Interviewer: The target is a bacterial redoxin domain-containing protein: MTERKVIPTGRKVKDFRLKDQDGEDFRLAAYRGNRILLSFHPLAWTPVCALQMKDLEKKYRTFQKFNTLAVGLSVDSVPCKAAWAKSMKLRHTRILADFWPHGGVAKSLGILRPEGFSERANILLDETGNVVFTKVYLIRQVPDLSEILAVLGA

The starting design is a 63-residue minibinder: GVKYRSNEDMERDFLSLLARAAGGEELSDEEYDRMDASFFMLRMAGVPISPEDVEAFDREELR

Here is the predicted structure of the unmutated complex.
């Protein structure tokens, strides 16, 4: 039986709207004109997920330089995201609650696991919303952002 | 995904995999995925994991 596959390069990601850790809307289509890194992880409050999000924060100015917005995503609720973002001292990085419909964005991109949480994945969109990089990592693997930066600087 | 008959079976599988990894065994990619996924499933189900086992799991993840 063919399983759903992660969205491949060349596909356009459909618009979505999710709340960030402050309860503010993130609507993907509002950011046409920017590149967007969608950085998915399983669940908040684990060390690998925290390292992943902190790496996005550390690279905020580099992403700005490349006209790129990086956001984290998981099925965790807004209250969970709020507490977690505070604990990580995120100042610039929005982390989006793919909570309801449960994992709906992850599912539409082929990365909602049957266990009910997202794969660890990086999906980079160009300025028109087309996928230009997509990779699923092992759950335990901290993504190396240098591979994303290489695509941005190419 | 992995299906378990009970939370007790899930916890047993997790602890067995964790003990093997913490003991120095190089698990297969499938076994690491199962260990990692079962950890998250236990957390979502509200099954407590001892602080010592959480610390050991975190150590394995950061290896």
């Amino acid at each position: 039986m063919t399983e759903r596959k992660v969205i491949p390069t060349g596909r356009k990601v459909k618009d979505f709207r999710l709340k960030d850790q402050d309860g503010e809307d993130f609507r993907l289509a509002a950011y046409r004109g920017n590149r967007i890194l969608l950085s998915f992880h399983p669940l908040a409050w684990t060390p690998v997920c925290a390292l992943q999000m902190k790496d996005l924060e550390k690279k905020y100015r580099t992403f700005q330089k490349f006209n790129t917005l990086a956001v984290g995503l998981s099925v965790d609720s807004v209250p969970c995201k709020a507490a977690w973002a505070k604990s990580m001292k995120l100042r610039h990085t929005r982390i989006l609650a793919d909570f309801w419909p449960h994992g709906g964005v992850a599912k539409s991109l082929g990365i909602l696991r049957p266990e009910g949480f997202s794969e660890r994945a990086n999906i980079l969109l160009d300025e028109t919303g087309n996928v230009v990089f997509t990779k699923v990592y092992l759950i335990r693997q901290v993504p190396d952002l240098s591979e994303i930066l290489a695509v941005l600087g190419a | 995904g992995v299906k378990y008959r009970s939370n007790e079976d899930m916890e047993r599988d997790f602890l067995s995999l964790l003990a093997r990894a913490a003991g120095g065994e190089e698990l297969s990619d499938e076994e690491y995925d199962r260990m990692d996924a079962s950890f998250f499933m236990l957390r979502m189900a509200g099954v407590p994991i001892s602080p010592e086992d959480v610390e050991a799991f975190d150590r394995e993840e950061l290896r």

Where do they meet?

Designer: Mostly on the target's loops. P42, L43, F117 and I139 offer a hydrophobic surface, with charged R113, E115 and R140 nearby. The binder's second helix covers this area, and its third reaches the target's helical P47. All structures and outcomes here come from computation, with nothing measured. Each design is compared with the template, the best one so far.

Interviewer: What does R63→L do?

Designer: R63, the binder's terminal residue, only grazes target R140. The design underperforms in silico. Leucine finds no lasting partner, and although binder D36 gains a salt bridge to R140, binder D58 leaves target P47. A hydrophobic side chain may be poorly suited to this loose end.

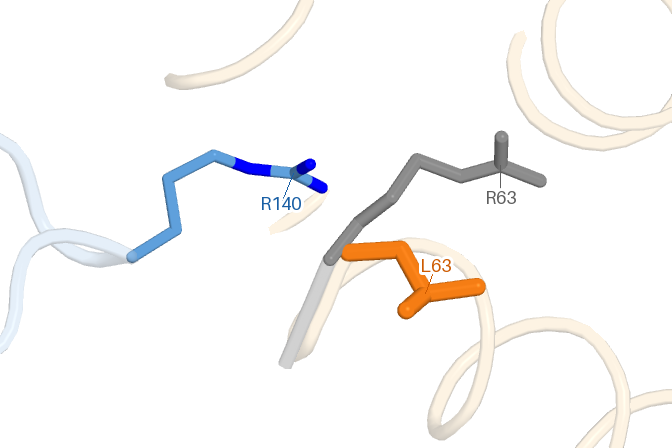
R63→L near R140, with the old side chain gray, the new one orange and target residues blue. Here and below, any dashes link polar atoms that lie close in one sampled model; the text follows the consensus of the predictions, so the two can differ.

Interviewer: And D36→I?

Designer: D36, in the second helix, rests on target I139 and hydrogen-bonds to the backbone of R140. The change is predicted to stabilize the complex, so this becomes the template. Isoleucine packs against both residues, probably suiting that nonpolar contact better than a carboxylate does. Binder R43 also gains contact with target L43 and a hydrogen bond to the backbone of target A44.

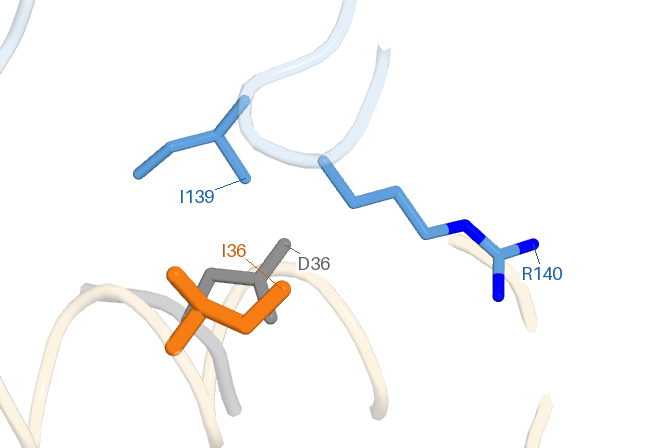
D36→I beside target I139 and R140.

Interviewer: With I36 in place, what about R63→Q?

Designer: R63 has no persistent target contact here. This design underperforms in silico. Glutamine has none either, while binder D33 loses its salt bridge to target R113 and binder F40 leaves target I139. Any effect seems indirect.

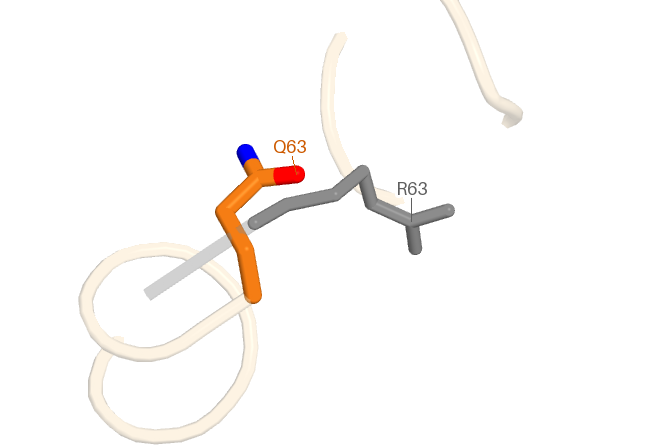
R63→Q, with no target residue close enough to draw.

Interviewer: What happens with R43→I?

Designer: In the second helix, R43 lies against target L43 and bonds to the target's A44 backbone. The change is predicted to destabilize the complex severely. Isoleucine holds on to neither, presumably because it is shorter and its side chain cannot donate a hydrogen bond.

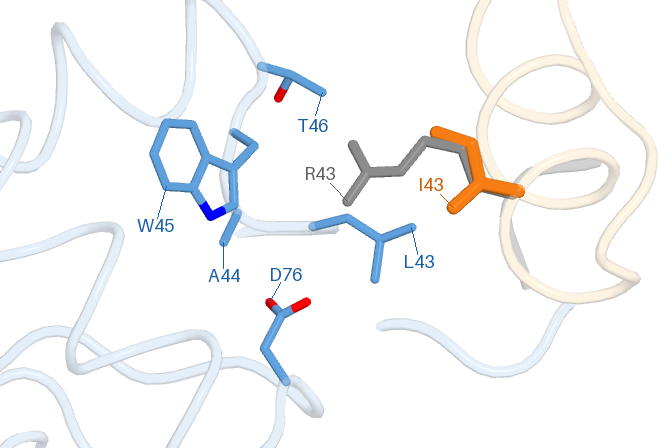
R43→I with target L43, A44, W45, T46 and D76.

Interviewer: How does E61→Y fare?

Designer: E61, in the third helix, touches target V48 and hydrogen-bonds to its backbone. The design underperforms badly in silico. Tyrosine packs against target P47, V48 and R140, but the hydrogen bond goes, as does the salt bridge from binder D33 to target R113. The ring's added packing apparently cannot replace those polar links.

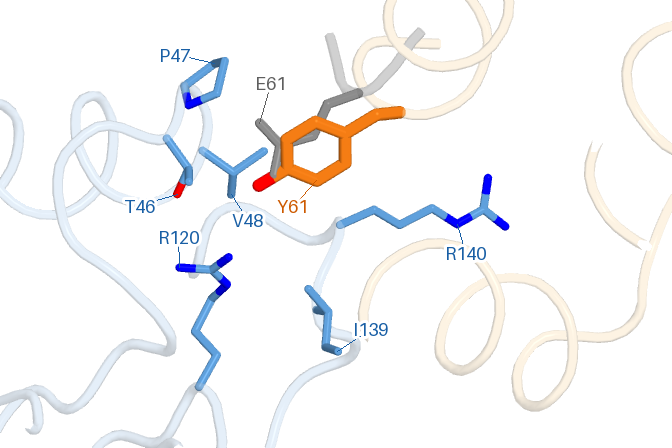
E61→Y among target T46, P47, V48, R120, I139 and R140.

Interviewer: And its neighbor, with L62→F?

Designer: L62 sits against target P47. The prediction is that the change destabilizes the complex. Phenylalanine extends to target V48 and L51 too, but binder E61 loses its bond to V48, and binder R43 shifts its backbone bond from target A44 to W45. The larger ring may displace useful contacts.

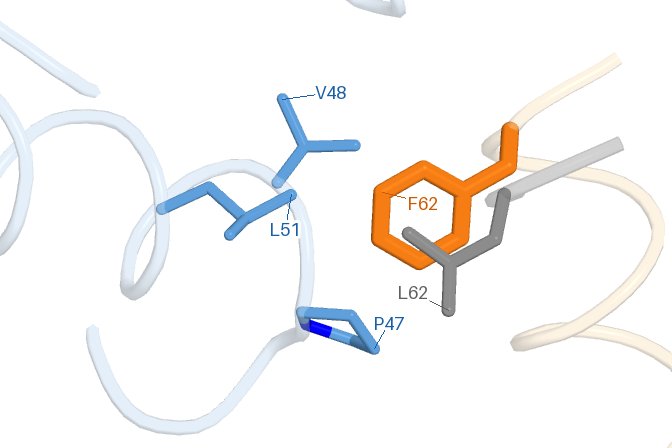
L62→F against target P47, V48 and L51.

Interviewer: What about Y32→D?

Designer: Y32, in the second helix, leans on target R140. This design outperforms the template in silico and replaces it. Aspartate forms a salt bridge with R140, taking over from binder D29, and the backbones of binder E60 and E61 now hydrogen-bond to that arginine. A well-placed negative charge probably holds it better than a ring.

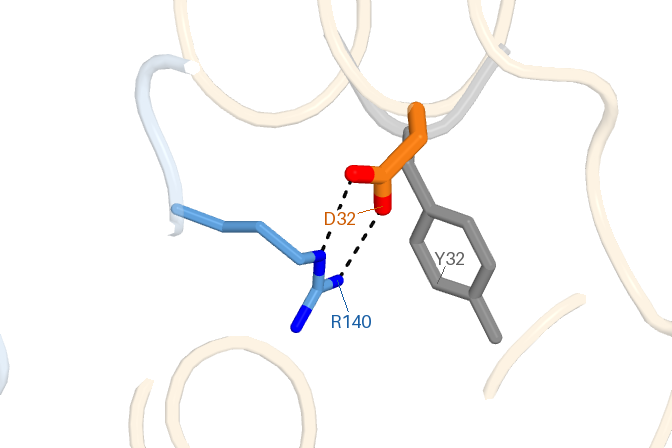
Y32→D facing target R140.

Interviewer: The template now carries D32 and I36. What does D29→Q do?

Designer: D29 no longer has a stable target contact. The design performs about the same in silico, and the template stays. Glutamine touches target L138 while binder A37 slips off target F117. The charge at 29 seems dispensable with D32 present.

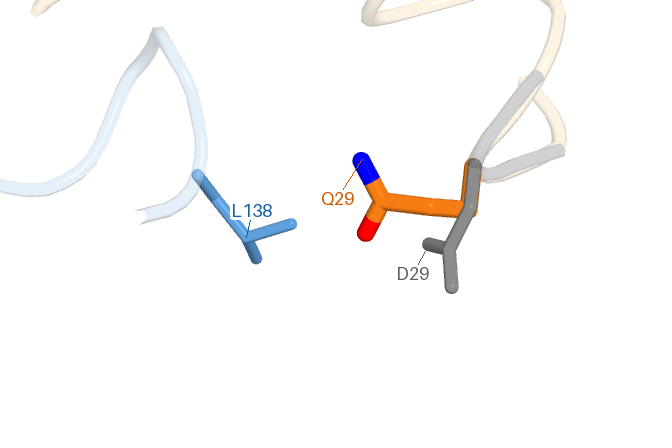
D29→Q near target L138.

Interviewer: And F40→W?

Designer: F40 is central, reaching from the second helix to target P42, L43, T46, F117 and I139. The change is predicted to destabilize the complex. Tryptophan touches the same residues, but binder A37 leaves F117 and binder R43 loses its bond to target A44. The extra bulk may prop the helix away.

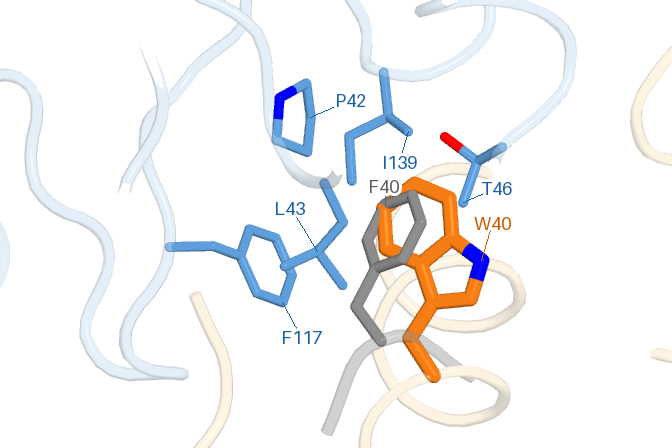
F40→W against target P42, L43, T46, F117 and I139.

Interviewer: How about F39→I?

Designer: F39, in the same helix, just brushes target T46. In silico, the design underperforms by a wide margin. Isoleucine makes no lasting target contact, and the hydrogen bonds from binder V2 to target E115 and binder R43 to target A44 disappear. The ring may help position the helix.

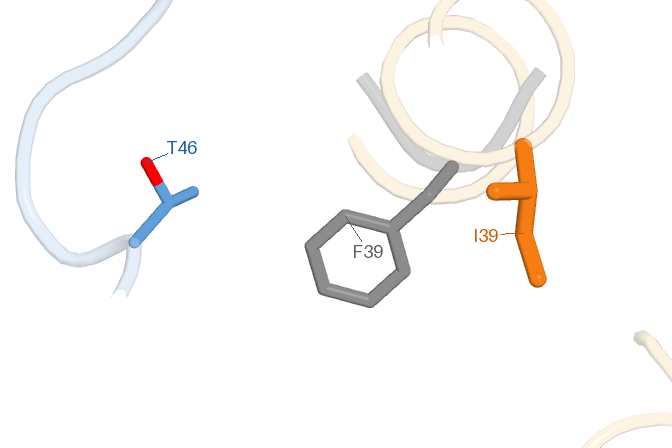
F39→I near target T46.

Interviewer: And F39→V?

Designer: This removes the same lightly touching ring, and is predicted to destabilize the complex strongly. Valine also misses target T46, and binder R43 again loses its bond. Both replacements are short and beta-branched, so lost reach or poorer helix formation could matter. The slight original contact alone hardly explains it.

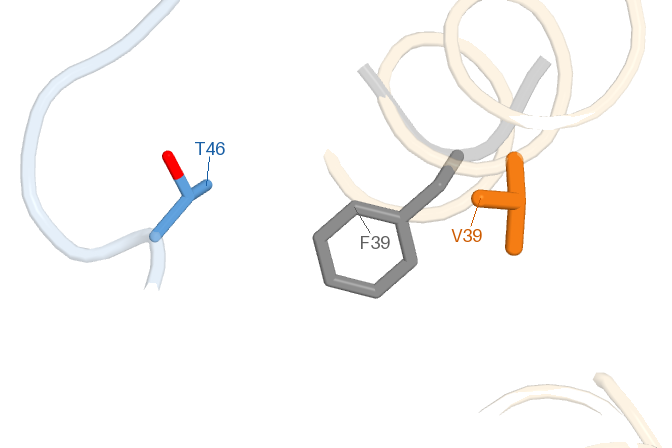
F39→V near target T46.

Interviewer: What does R43→M give?

Designer: In this template, R43's contact is the hydrogen bond to the target's A44 backbone. The design underperforms heavily in silico. Methionine is long and flexible, yet settles on nothing in the target. Together with isoleucine, that suggests arginine's polar tip is what counts.

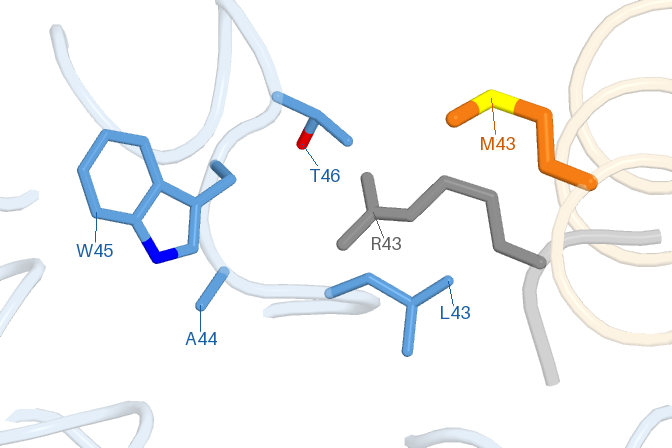
R43→M with target L43, A44, W45 and T46.

Interviewer: What about D32→S?

Designer: D32 makes the salt bridge to target R140. A large destabilization of the complex is predicted. Serine still hydrogen-bonds to R140, but a neutral bond appears to be a poor substitute for paired charges.

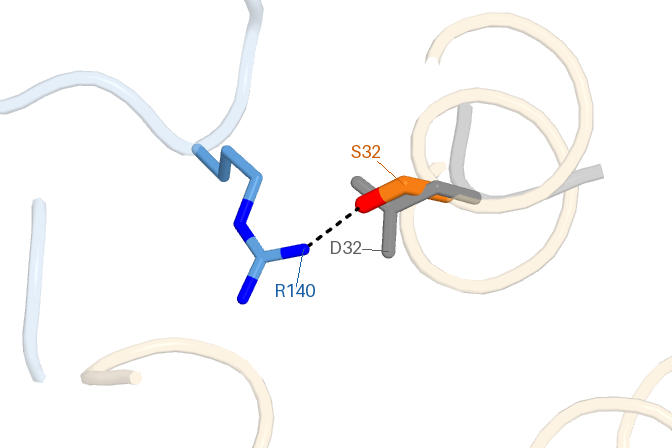
D32→S facing target R140.

Interviewer: And M35→E?

Designer: M35, a helical turn further on, has only marginal contact with target R140. This design greatly underperforms in silico. Glutamate forms a salt bridge to R140, as does binder E60, but binder A37 leaves target F117 and binder E61 loses its bond to target V48. Crowding acids around one arginine may pull the interface out of alignment.

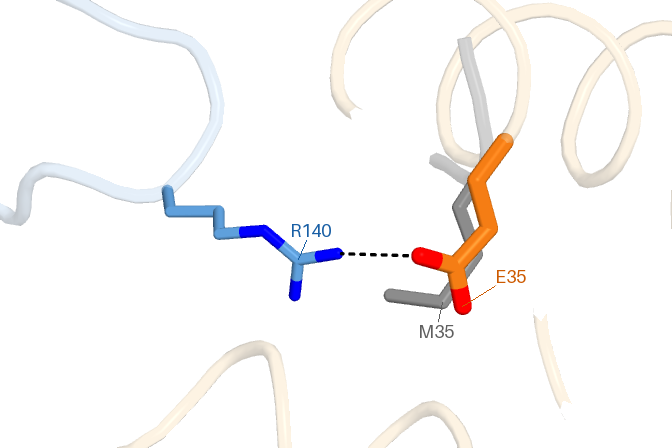
M35→E near target R140.

Interviewer: How does D32→P turn out?

Designer: It replaces the aspartate paired with target R140, and is predicted to destabilize the complex. Proline scarcely reaches R140, and binder D33 swaps its salt bridge from target R113 to R140. That partial compensation might explain why the setback is smaller than with serine.

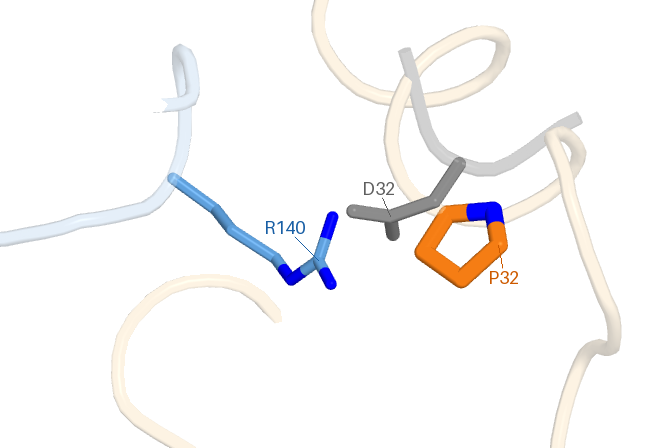
D32→P near target R140.

Interviewer: What happens with F40→I?

Designer: The ring being replaced spans target P42, L43, T46, F117 and I139. The design outperforms in silico and becomes the template. Isoleucine keeps P42, L43 and F117, giving up T46 and I139, while binder D33 now packs on I139. Considered alongside tryptophan, this suggests a compact hydrophobic side chain lets the helix seat better.

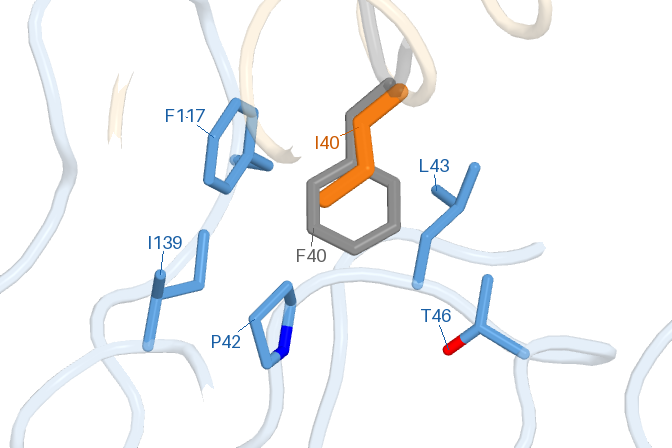
F40→I with target P42, L43, T46, F117 and I139.

Interviewer: And R63→Q on this template?

Designer: Here R63 skims target R140. Predicted stability is essentially unchanged, so arginine stays. Glutamine skims R140 too, and no other contact moves. Since the same change underperformed in silico earlier, its effect seems to depend on the surrounding design.

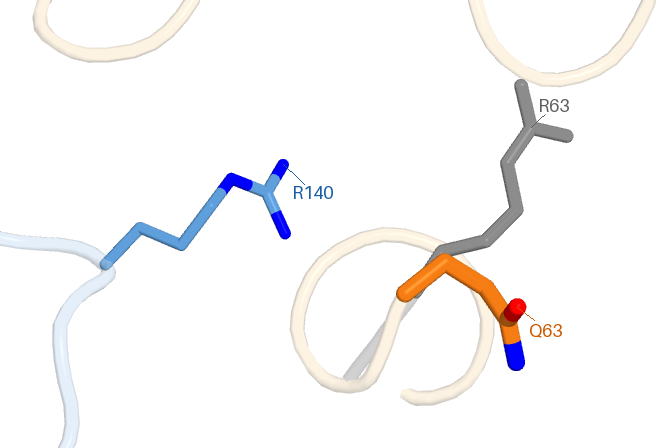
R63→Q near target R140.

Interviewer: What about A37→V?

Designer: A37, in the second helix, touches target F117. The design is roughly level with the template in silico and is not carried forward. Valine adds contact with target E115, but binder D33 loses target R113 and I139. The gains and losses may cancel.

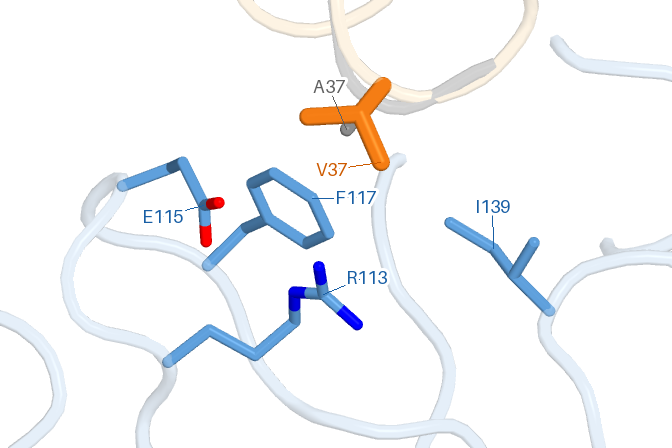
A37→V among target R113, E115, F117 and I139.

Interviewer: Which design is best overall?

Designer: The one with Y32→D + D36→I + F40→I. It far outperforms the starting design in silico, and its interface is predicted with confidence. Its sequence is: GVKYRSNEDMERDFLSLLARAAGGEELSDEEDDRMIASFIMLRMAGVPISPEDVEAFDREELR

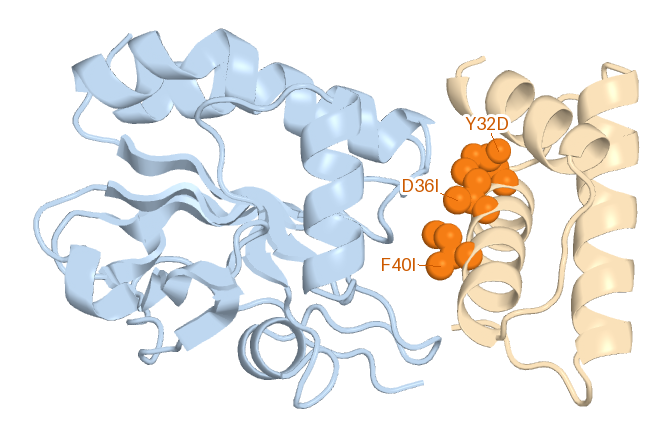
The final complex, with the target pale blue, the binder pale orange and the changed side chains as orange spheres.

Interviewer: So what does this target want from a binder?

Designer: The predictions favor compact hydrophobic side chains along the second helix: I36 against target I139 and R140, and I40 against target P42, L43 and F117, supported by binder A37 and M44. They favor aspartate at 32 to pair with target R140, while binder D33 pairs with target R113. In the third helix, they favor E61 bonding to the target's V48 backbone and L62 resting on target P47.

They also favor keeping binder F39 and R43, although F39 touches only target T46 and R43 has no steady contact in the final model. They disfavor larger rings at binder positions 40, 61 and 62, losing the charge at 32, and adding an acid at 35. Touching more of the target does not by itself improve predicted binding, especially when existing polar contacts are lost.